# Tuning a nanobody against RelE

The target was the addiction module toxin RelE from Pseudomonadota: MADDRLNADADENVSRAFKTAVFARSARKARIRDSELCEALREVMAGQADDLGGGVFKKRLNKNMHRSMILAKGGRYWIYEYLFAKKDRDNIDDDELRDFKLLAKGYASLAKEQIDKLVSDKDLLEICDGDKA

The starting nanobody, numbered sequentially along its chain, was: QVQLQESGGGLVQPGGSLRLSCAASGSISSIKFVGWYRQTPGNQRELVATILFLDNIYYADSLKGRFTISRENAENTVYLQMNSLKPEDTAIYYCKYFLPDLGPRLEKYWGQGTQVTVSS

Folding the sequences together gives this model.
């Protein structure tokens, strides 16, 4: 049985990465390229980030130490949600952390078709390996 | 810039029902989520129910089956239908919108709260 079911399960185990449309606008204004986001994500996956619990991570940019990114992980989906600079705020607060944990839970519940719809609607932009999907 | 007004709270007997409303004023073009929370004195606010993107709905596990969240797009209003109310549902109920940010600040808005009291 070299069939499609086992291959589909393997495809569903592969992590997919995204940025929200809002994050994309912030990153463009800050001149942060997708290549930097993909490098940062690999480091997050390797444990080089603040794990805030509930699928929420805080990552400082290697090339801009005064900026931080909030990622939400839901299942195999990784979403860049929020970009902030130290000059604007030191950190997110506890209420905001709970908000991002809720978003991560929401992402974890999405079937492939639902996340693909968010991409088709341009609410999310797929990065890193999205061009090959 | 967004203002939220909750209504529909009050005093009700156990087993009764209430329908809470949260009307949003101002410009709302999209949401990350909208939801209902409740708080008793000395405790953190707890999630009751939320509508996230793609109309995904979540309820706190302890409240499943008794409470229903819904949204009317034309009125920019979110509802919480509460049935089979119990004294432990007594709390201040708050609505919250979390909207896409446009700058360095997250766009989160809370209502002022509405009291629900279930007395035996």
């Amino acid at each position: 049985m070299a069939d499609d079911r086992l291959n589909a399960d393997a495809d569903e185990n592969v992590s997919r990465a995204f940025k929200t449309a809002v994050f994309a606008r912030s990153a463009r204004k800050a001149r942060i390229r997708d290549s930097e986001l993909c490098e940062a994500l690999r480091e997050v996956m390797a444990g080089q980030a603040d794990d805030l619990g509930g699928g929420v991570f805080k990552k400082r940019l290697n090339k801009n130490m005064h900026r931080s990114m909030i990622l939400a992980k839901g299942g195999r989906y990784w979403i860049y949600e929020y970009l902030f600079a130290k000059k604007d705020r030191d950190n997110i607060d506890d209420d905001e952390l709970r908000d991002f944990k809720l978003l991560a839970k929401g992402y974890a519940s999405l079937a492939k078709e639902q996340i693909d719809k968010l991409v088709s609607d341009k609410d999310l932009l797929e990065i890193c390996d999205g061009d090959k999907a | 810039q967004v203002q939220l007004q909750e209504s529909g709270g009050g005093l009700v007997q156990p087993g009764g029902s209430l329908r809470l409303s949260c009307a949003a004023s101002g410009s709302i073009s999209s949401i990350k989520f909208v939801g209902w929370y409740r708080q008793t004195p000395g405790n953190q606010r707890e999630l009751v129910a939320t509508i996230l993107f793609l109309d995904n709905i979540y309820y706190a596990d302890s409240l499943k089956g008794r409470f229903t969240i819904s949204r009317e797009n034309a009125e920019n209003t979110v509802y919480l239908q509460m049935n089979s109310l119990k004294p432990e549902d007594t709390a201040i109920y708050y609505c919250k919108y979390f909207l896409p940010d446009l700058g360095p600040r997250l766009e989160k808005y809370w209502g002022q709260g509405t009291q629900v009291t279930v007395s035996s």

All structures and outcomes were computed predictions, with no binding measured.

## CDR2 and its surroundings

The first mutant was I31V/L52F/L54A. Binder I31 had no steady contact, L52 rested on RelE's L102 and L103, and L54 lay against RelE's Q114, K117 and L118. The modelled interface improved, making this the reference, the design to beat. F52 also reached target G106, A54 kept only L118, and binder N56 gained hydrogen bonds to target G106 and S109. The loop may have settled closer, though no swap was isolated.

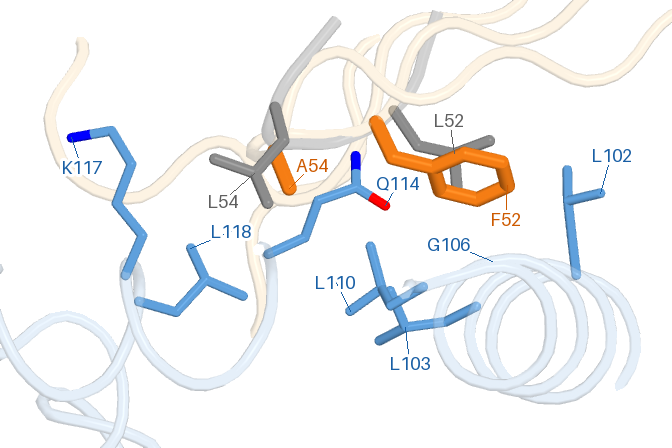
L52F and L54A near target L102, G106 and L118, with old side chains gray, new ones orange and target residues blue. These views use one predicted model apiece and draw its polar contacts as dashes; the description keeps to bonds found in a majority of the models.

## The acidic patch and the Y82 surface

K108S removed salt bridges to RelE's D93 and D95. It scored level with the reference and was not kept. Serine only grazed target D99, suggesting that those bridges added little.

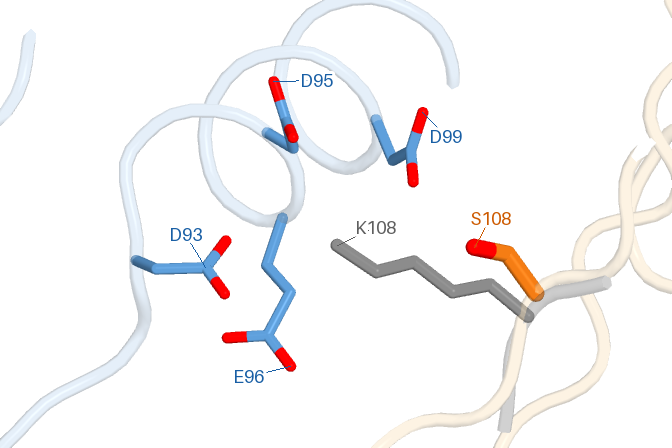
K108S near target D93, D95 and D99.

In Y58Q/D101F/L102T, binder Y58 had leaned on target K105, D101 had brushed target V22, S26 and Y82, and L102 had met target V22 and R25. The mutant scored below the reference. The binder shifted, with F101 against RelE's Y107 and L118, and lost contacts along the D99–L103 helix. The new ring may have favored a competing position.

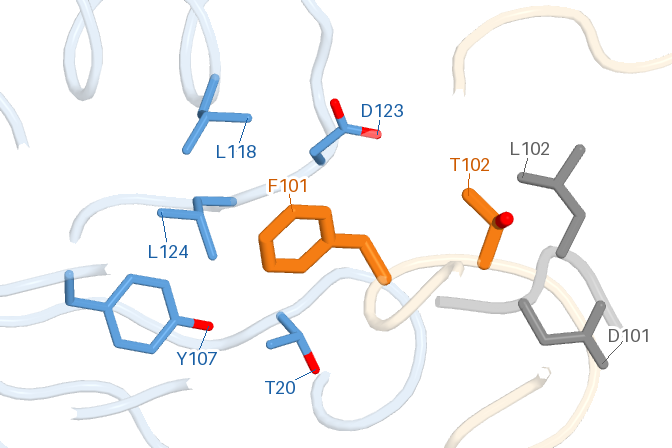
D101F and L102T near target Y107, L118 and D123, with the old binder overlaid on the new pose.

P104G replaced a proline that touched target D88 and made a backbone hydrogen bond to target Y82. The modelled interface held steady, so the reference stayed. Glycine kept that bond, which needs no side chain.

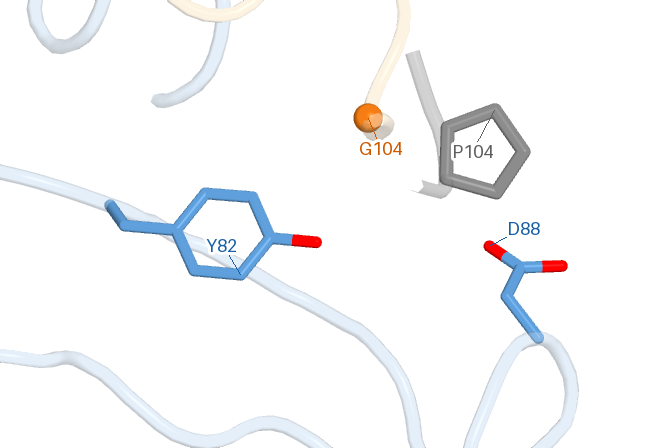
P104G beside target Y82 and D88.

## Rings against hydrophobic surfaces

Next came F53Y/F98P/G103Y. F53 had covered RelE's Y107 and L118, F98 had covered its D99 and F100, and G103 had skimmed its Y82. The modelled interface deteriorated sharply. In a shifted pose, Y53 kept only L118 and P98 had no steady partner. Lost aromatic packing was a plausible cause.

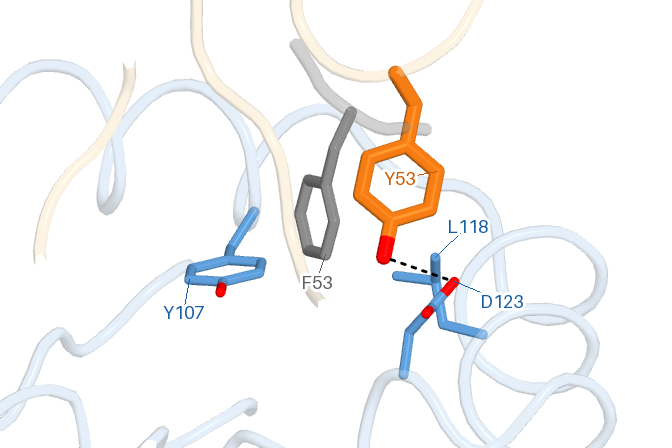
F53Y near target Y107, L118 and D123.

L106P changed a leucine nestled against RelE's Y82, E96 and F100. It scored above the reference and replaced it. Proline touched the same three residues, so the contacts did not explain the gain; it may have stiffened CDR3 in a useful shape.

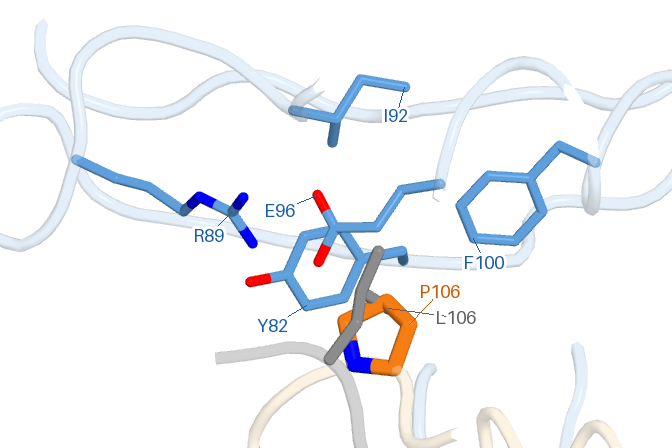
L106P among target Y82, E96 and F100.

## Where CDR1 and CDR3 meet RelE

K32L/P100Y/R105N altered residues touching target L103, F100 and R89, respectively. It scored far below the reference. Y100 bonded to the backbone of RelE's E81 and Y82, but the binder moved, and its F33, T50 and F52 all left target L102. The new bonds apparently could not compensate.

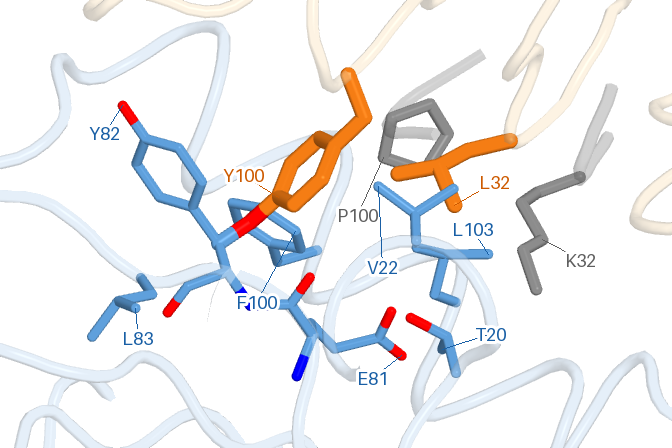
P100Y and K32L near target E81, Y82 and L103.

P100Y was then tried alone, replacing the proline on target F100. The modelled interface deteriorated. Tyrosine merely brushed RelE's V22 and Y107, and binder F98 lost target F100, suggesting a poor fit for the larger ring in this setting.

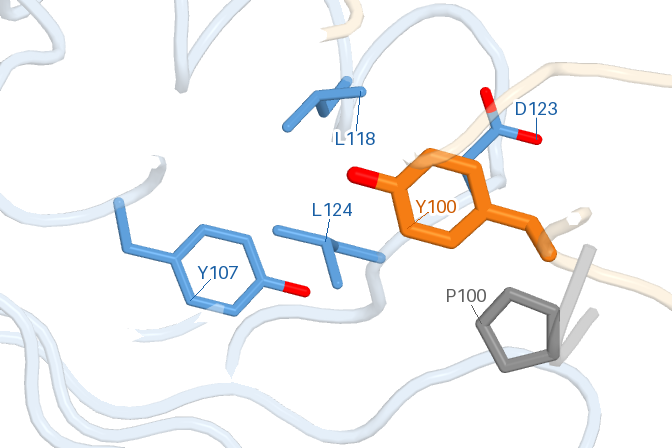
P100Y with target Y107 and L118, the old binder overlaid on the new pose.

Y58D/P100Y/R105N changed the partners of target K105, F100 and R89, and scored below the reference. D58 formed a salt bridge with K105, but the binder slid, pairing its K32 with RelE's D121 and D123. Lost packing on the target's D99–L103 stretch probably outweighed the new charge pairs.

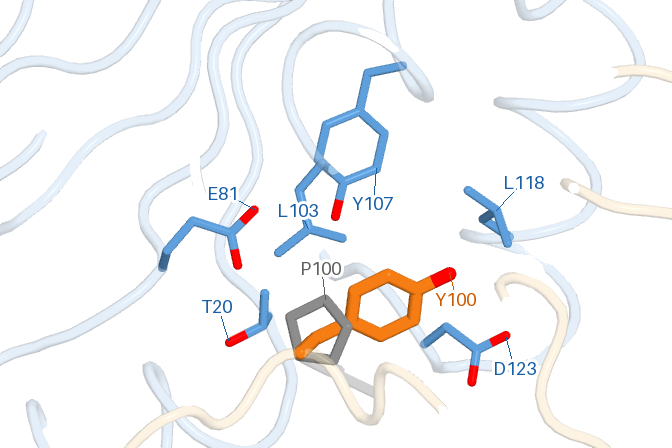
P100Y near target T20 and D123, the old binder overlaid on the new pose.

K32L/P100Y/L102A revisited the contacts with target L103 and F100 and trimmed binder L102, which by now had no steady partner. The result was a tie, leaving the reference in place. L32 still met L103, while Y100 found target V22. The first two swaps were thus tolerable, hinting that R105N had contributed to their earlier drop.

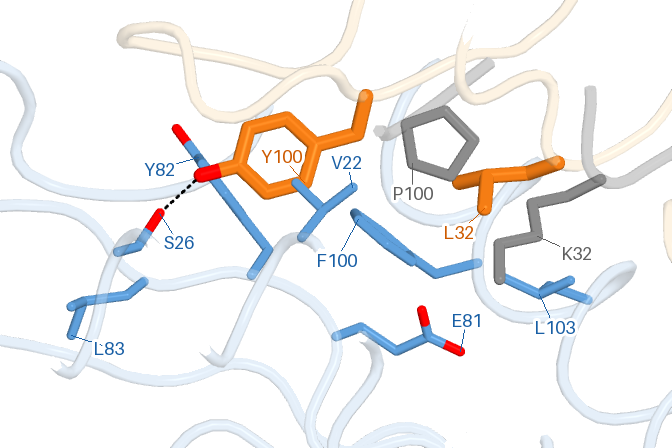
P100Y and K32L near target V22, F100 and L103.

Before F33Y/P104L/R105Q, F33 sat on RelE's D99 and L102, P104 grazed its Y82, and R105 lay against its R89. The modelled interface deteriorated badly. Yet Y33 added a hydrogen bond to D99, and L104 and Q105 made backbone bonds to the target. These contacts did not explain the loss.

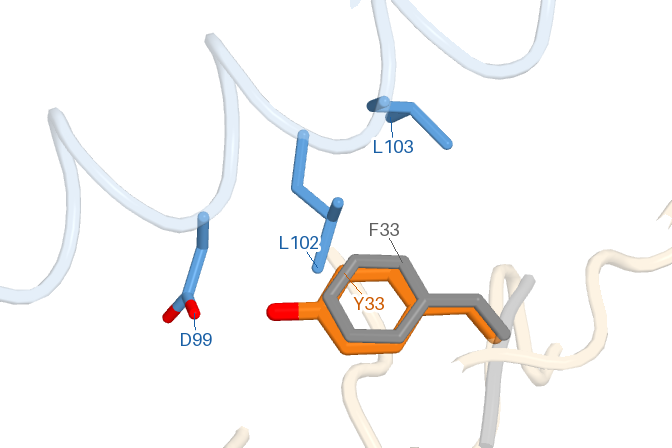
F33Y beside target D99, L102 and L103.

S30N/P100Y/P104G changed a serine with no steady contact and the prolines at target F100 and Y82. This mutant scored above the reference and was carried forward. N30 and Y100 both met target V22, Y100 hydrogen-bonded to target E81, and binder K32 engaged RelE's E81 and Y107. Since P100Y alone had hurt and P104G had been neutral earlier, the gain probably came from S30N or the combination.

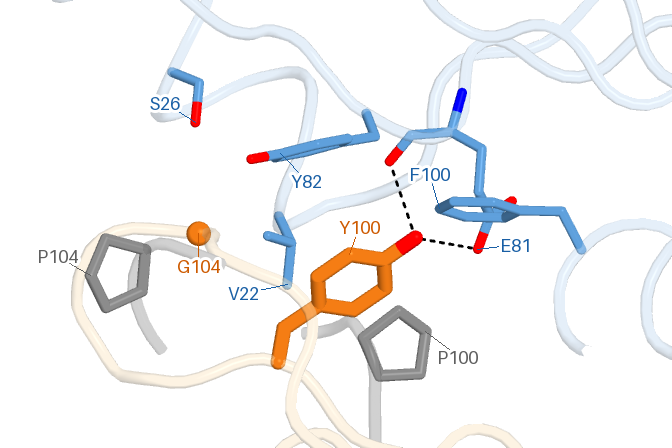
P100Y and P104G near target V22, E81 and Y82.

## The helix end and E81

N56Y replaced an asparagine that touched target L110 and hydrogen-bonded to target S109 and the G106 backbone. The modelled interface deteriorated. Tyrosine kept L110 but lost both bonds, so a short polar side chain seemed better suited to this helix end.

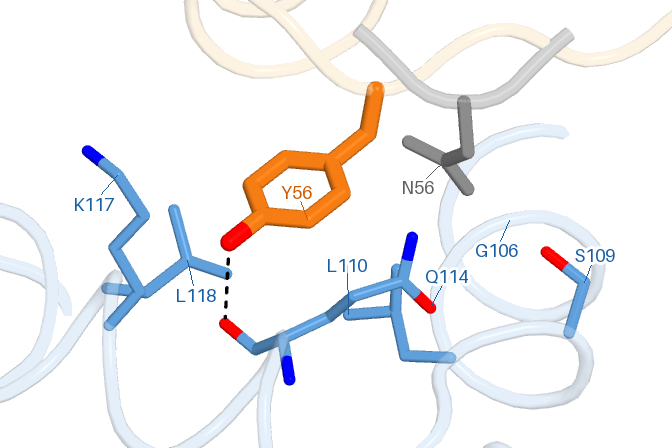
N56Y near target G106, S109 and L110.

In K32R/Y58N/K108S, K32 had engaged RelE's E81, L103 and Y107, Y58 its K105, and K108 its D95. The mutant scored about even and was set aside. Arginine reproduced the lysine's contacts, N58 grazed K105, and S108 bonded to target D99, suggesting some latitude at all three positions.

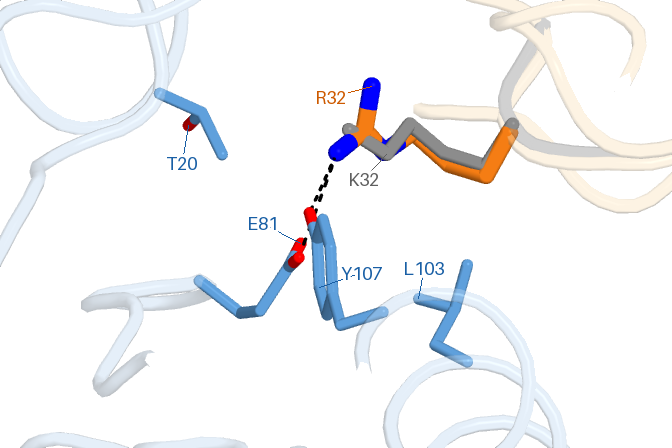
K32R among target E81, L103 and Y107.

Y100T removed the ring lying against RelE's V22, E81 and Y82. Little changed overall, and the reference stood. Threonine only brushed V22, so the tyrosine's hydrogen bonds were apparently dispensable.

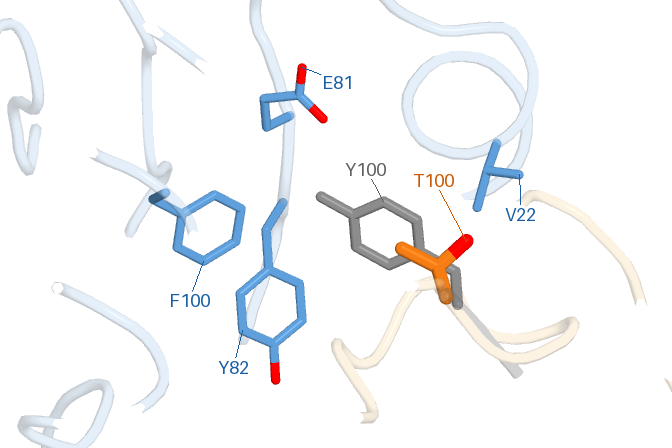
Y100T near target V22, E81 and Y82.

K32R/A54L/K108T changed the partners of target E81, L118 and D95. It roughly matched the reference without replacing it. R32 kept the salt bridge and L54 regained target Q114 and K117, but binder N56 lost its bond to target G106 and T108 left D95. Gains and losses may have cancelled.

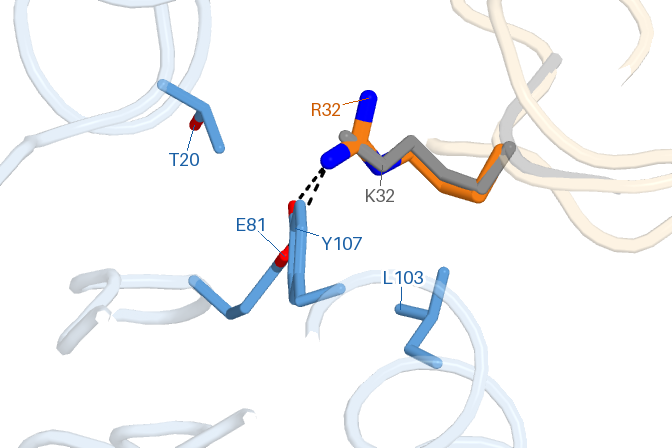
K32R near target T20, E81 and Y107.

## The CDR2 phenylalanines

F52D/F53L/Y58N replaced three rings: F52 on RelE's L102, L103 and G106, F53 on its Y107 and L118, and Y58 on its K105. The mutant scored below the reference. D52 hardly reached G106 and L53 lost Y107, although N58 bonded to K105. A charge facing leucines was probably costly.

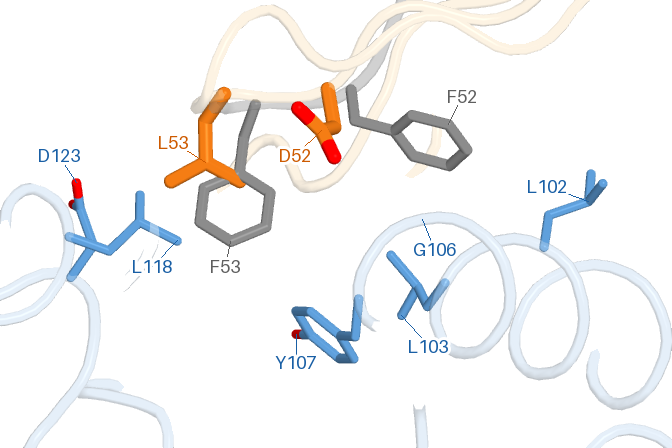
F52D and F53L near target L102, L103 and Y107.

F53G stripped away the side chain covering target Y107 and L118. The modelled interface deteriorated. Glycine made no lasting contact, and binder A54 also lost L118, suggesting that the ring anchored this end of CDR2.

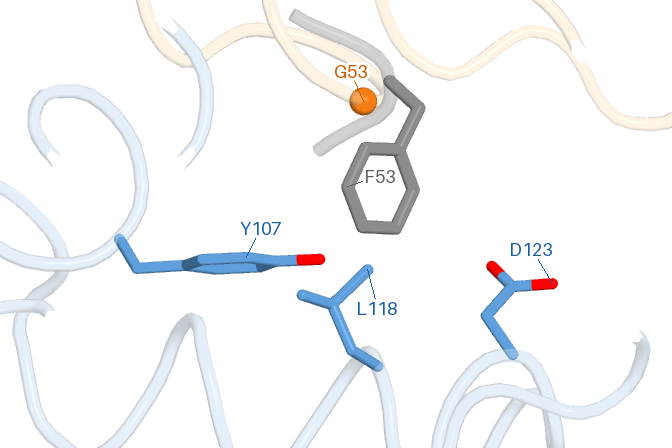
F53G near target Y107, L118 and D123.

## The whole interface

The best design carried S30N/I31V/L52F/L54A/P100Y/P104G/L106P and scored far above the start, with a confidently predicted interface.

Its sequence was: QVQLQESGGGLVQPGGSLRLSCAASGSISNVKFVGWYRQTPGNQRELVATIFFADNIYYADSLKGRFTISRENAENTVYLQMNSLKPEDTAIYYCKYFLYDLGGRPEKYWGQGTQVTVSS

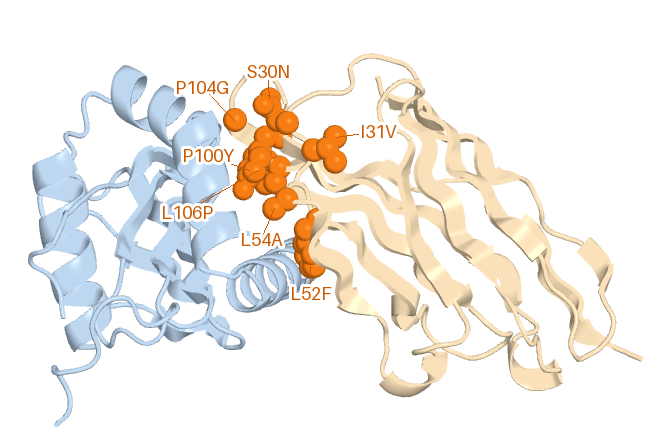
The final complex, with RelE pale blue, the binder pale orange and changed side chains as orange spheres.

The predictions favor hydrophobic cover from RelE's D99 to Y107 and onward to L118, supplied by binder F33, F52, F53 and F98; only F53 was tested alone. They also favor a short hydrogen-bonding side chain at binder position 56 and proline at 106, against target Y82 and F100. Lysine or arginine at binder position 32 can pair with target E81, while binder K96, never varied, pairs with target D99.

Binder position 108 appears tolerant, and tyrosine at 100 depends on the accompanying swaps. Replacing binder R105 calls for caution: despite its like-charged neighbor, target R89, every mutant lacking it scored lower, though always with other swaps. Above all, the predictions argue against bulk at binder position 56, removing the phenylalanines, and gaining polar contacts at the cost of packing on RelE's L102 and L103.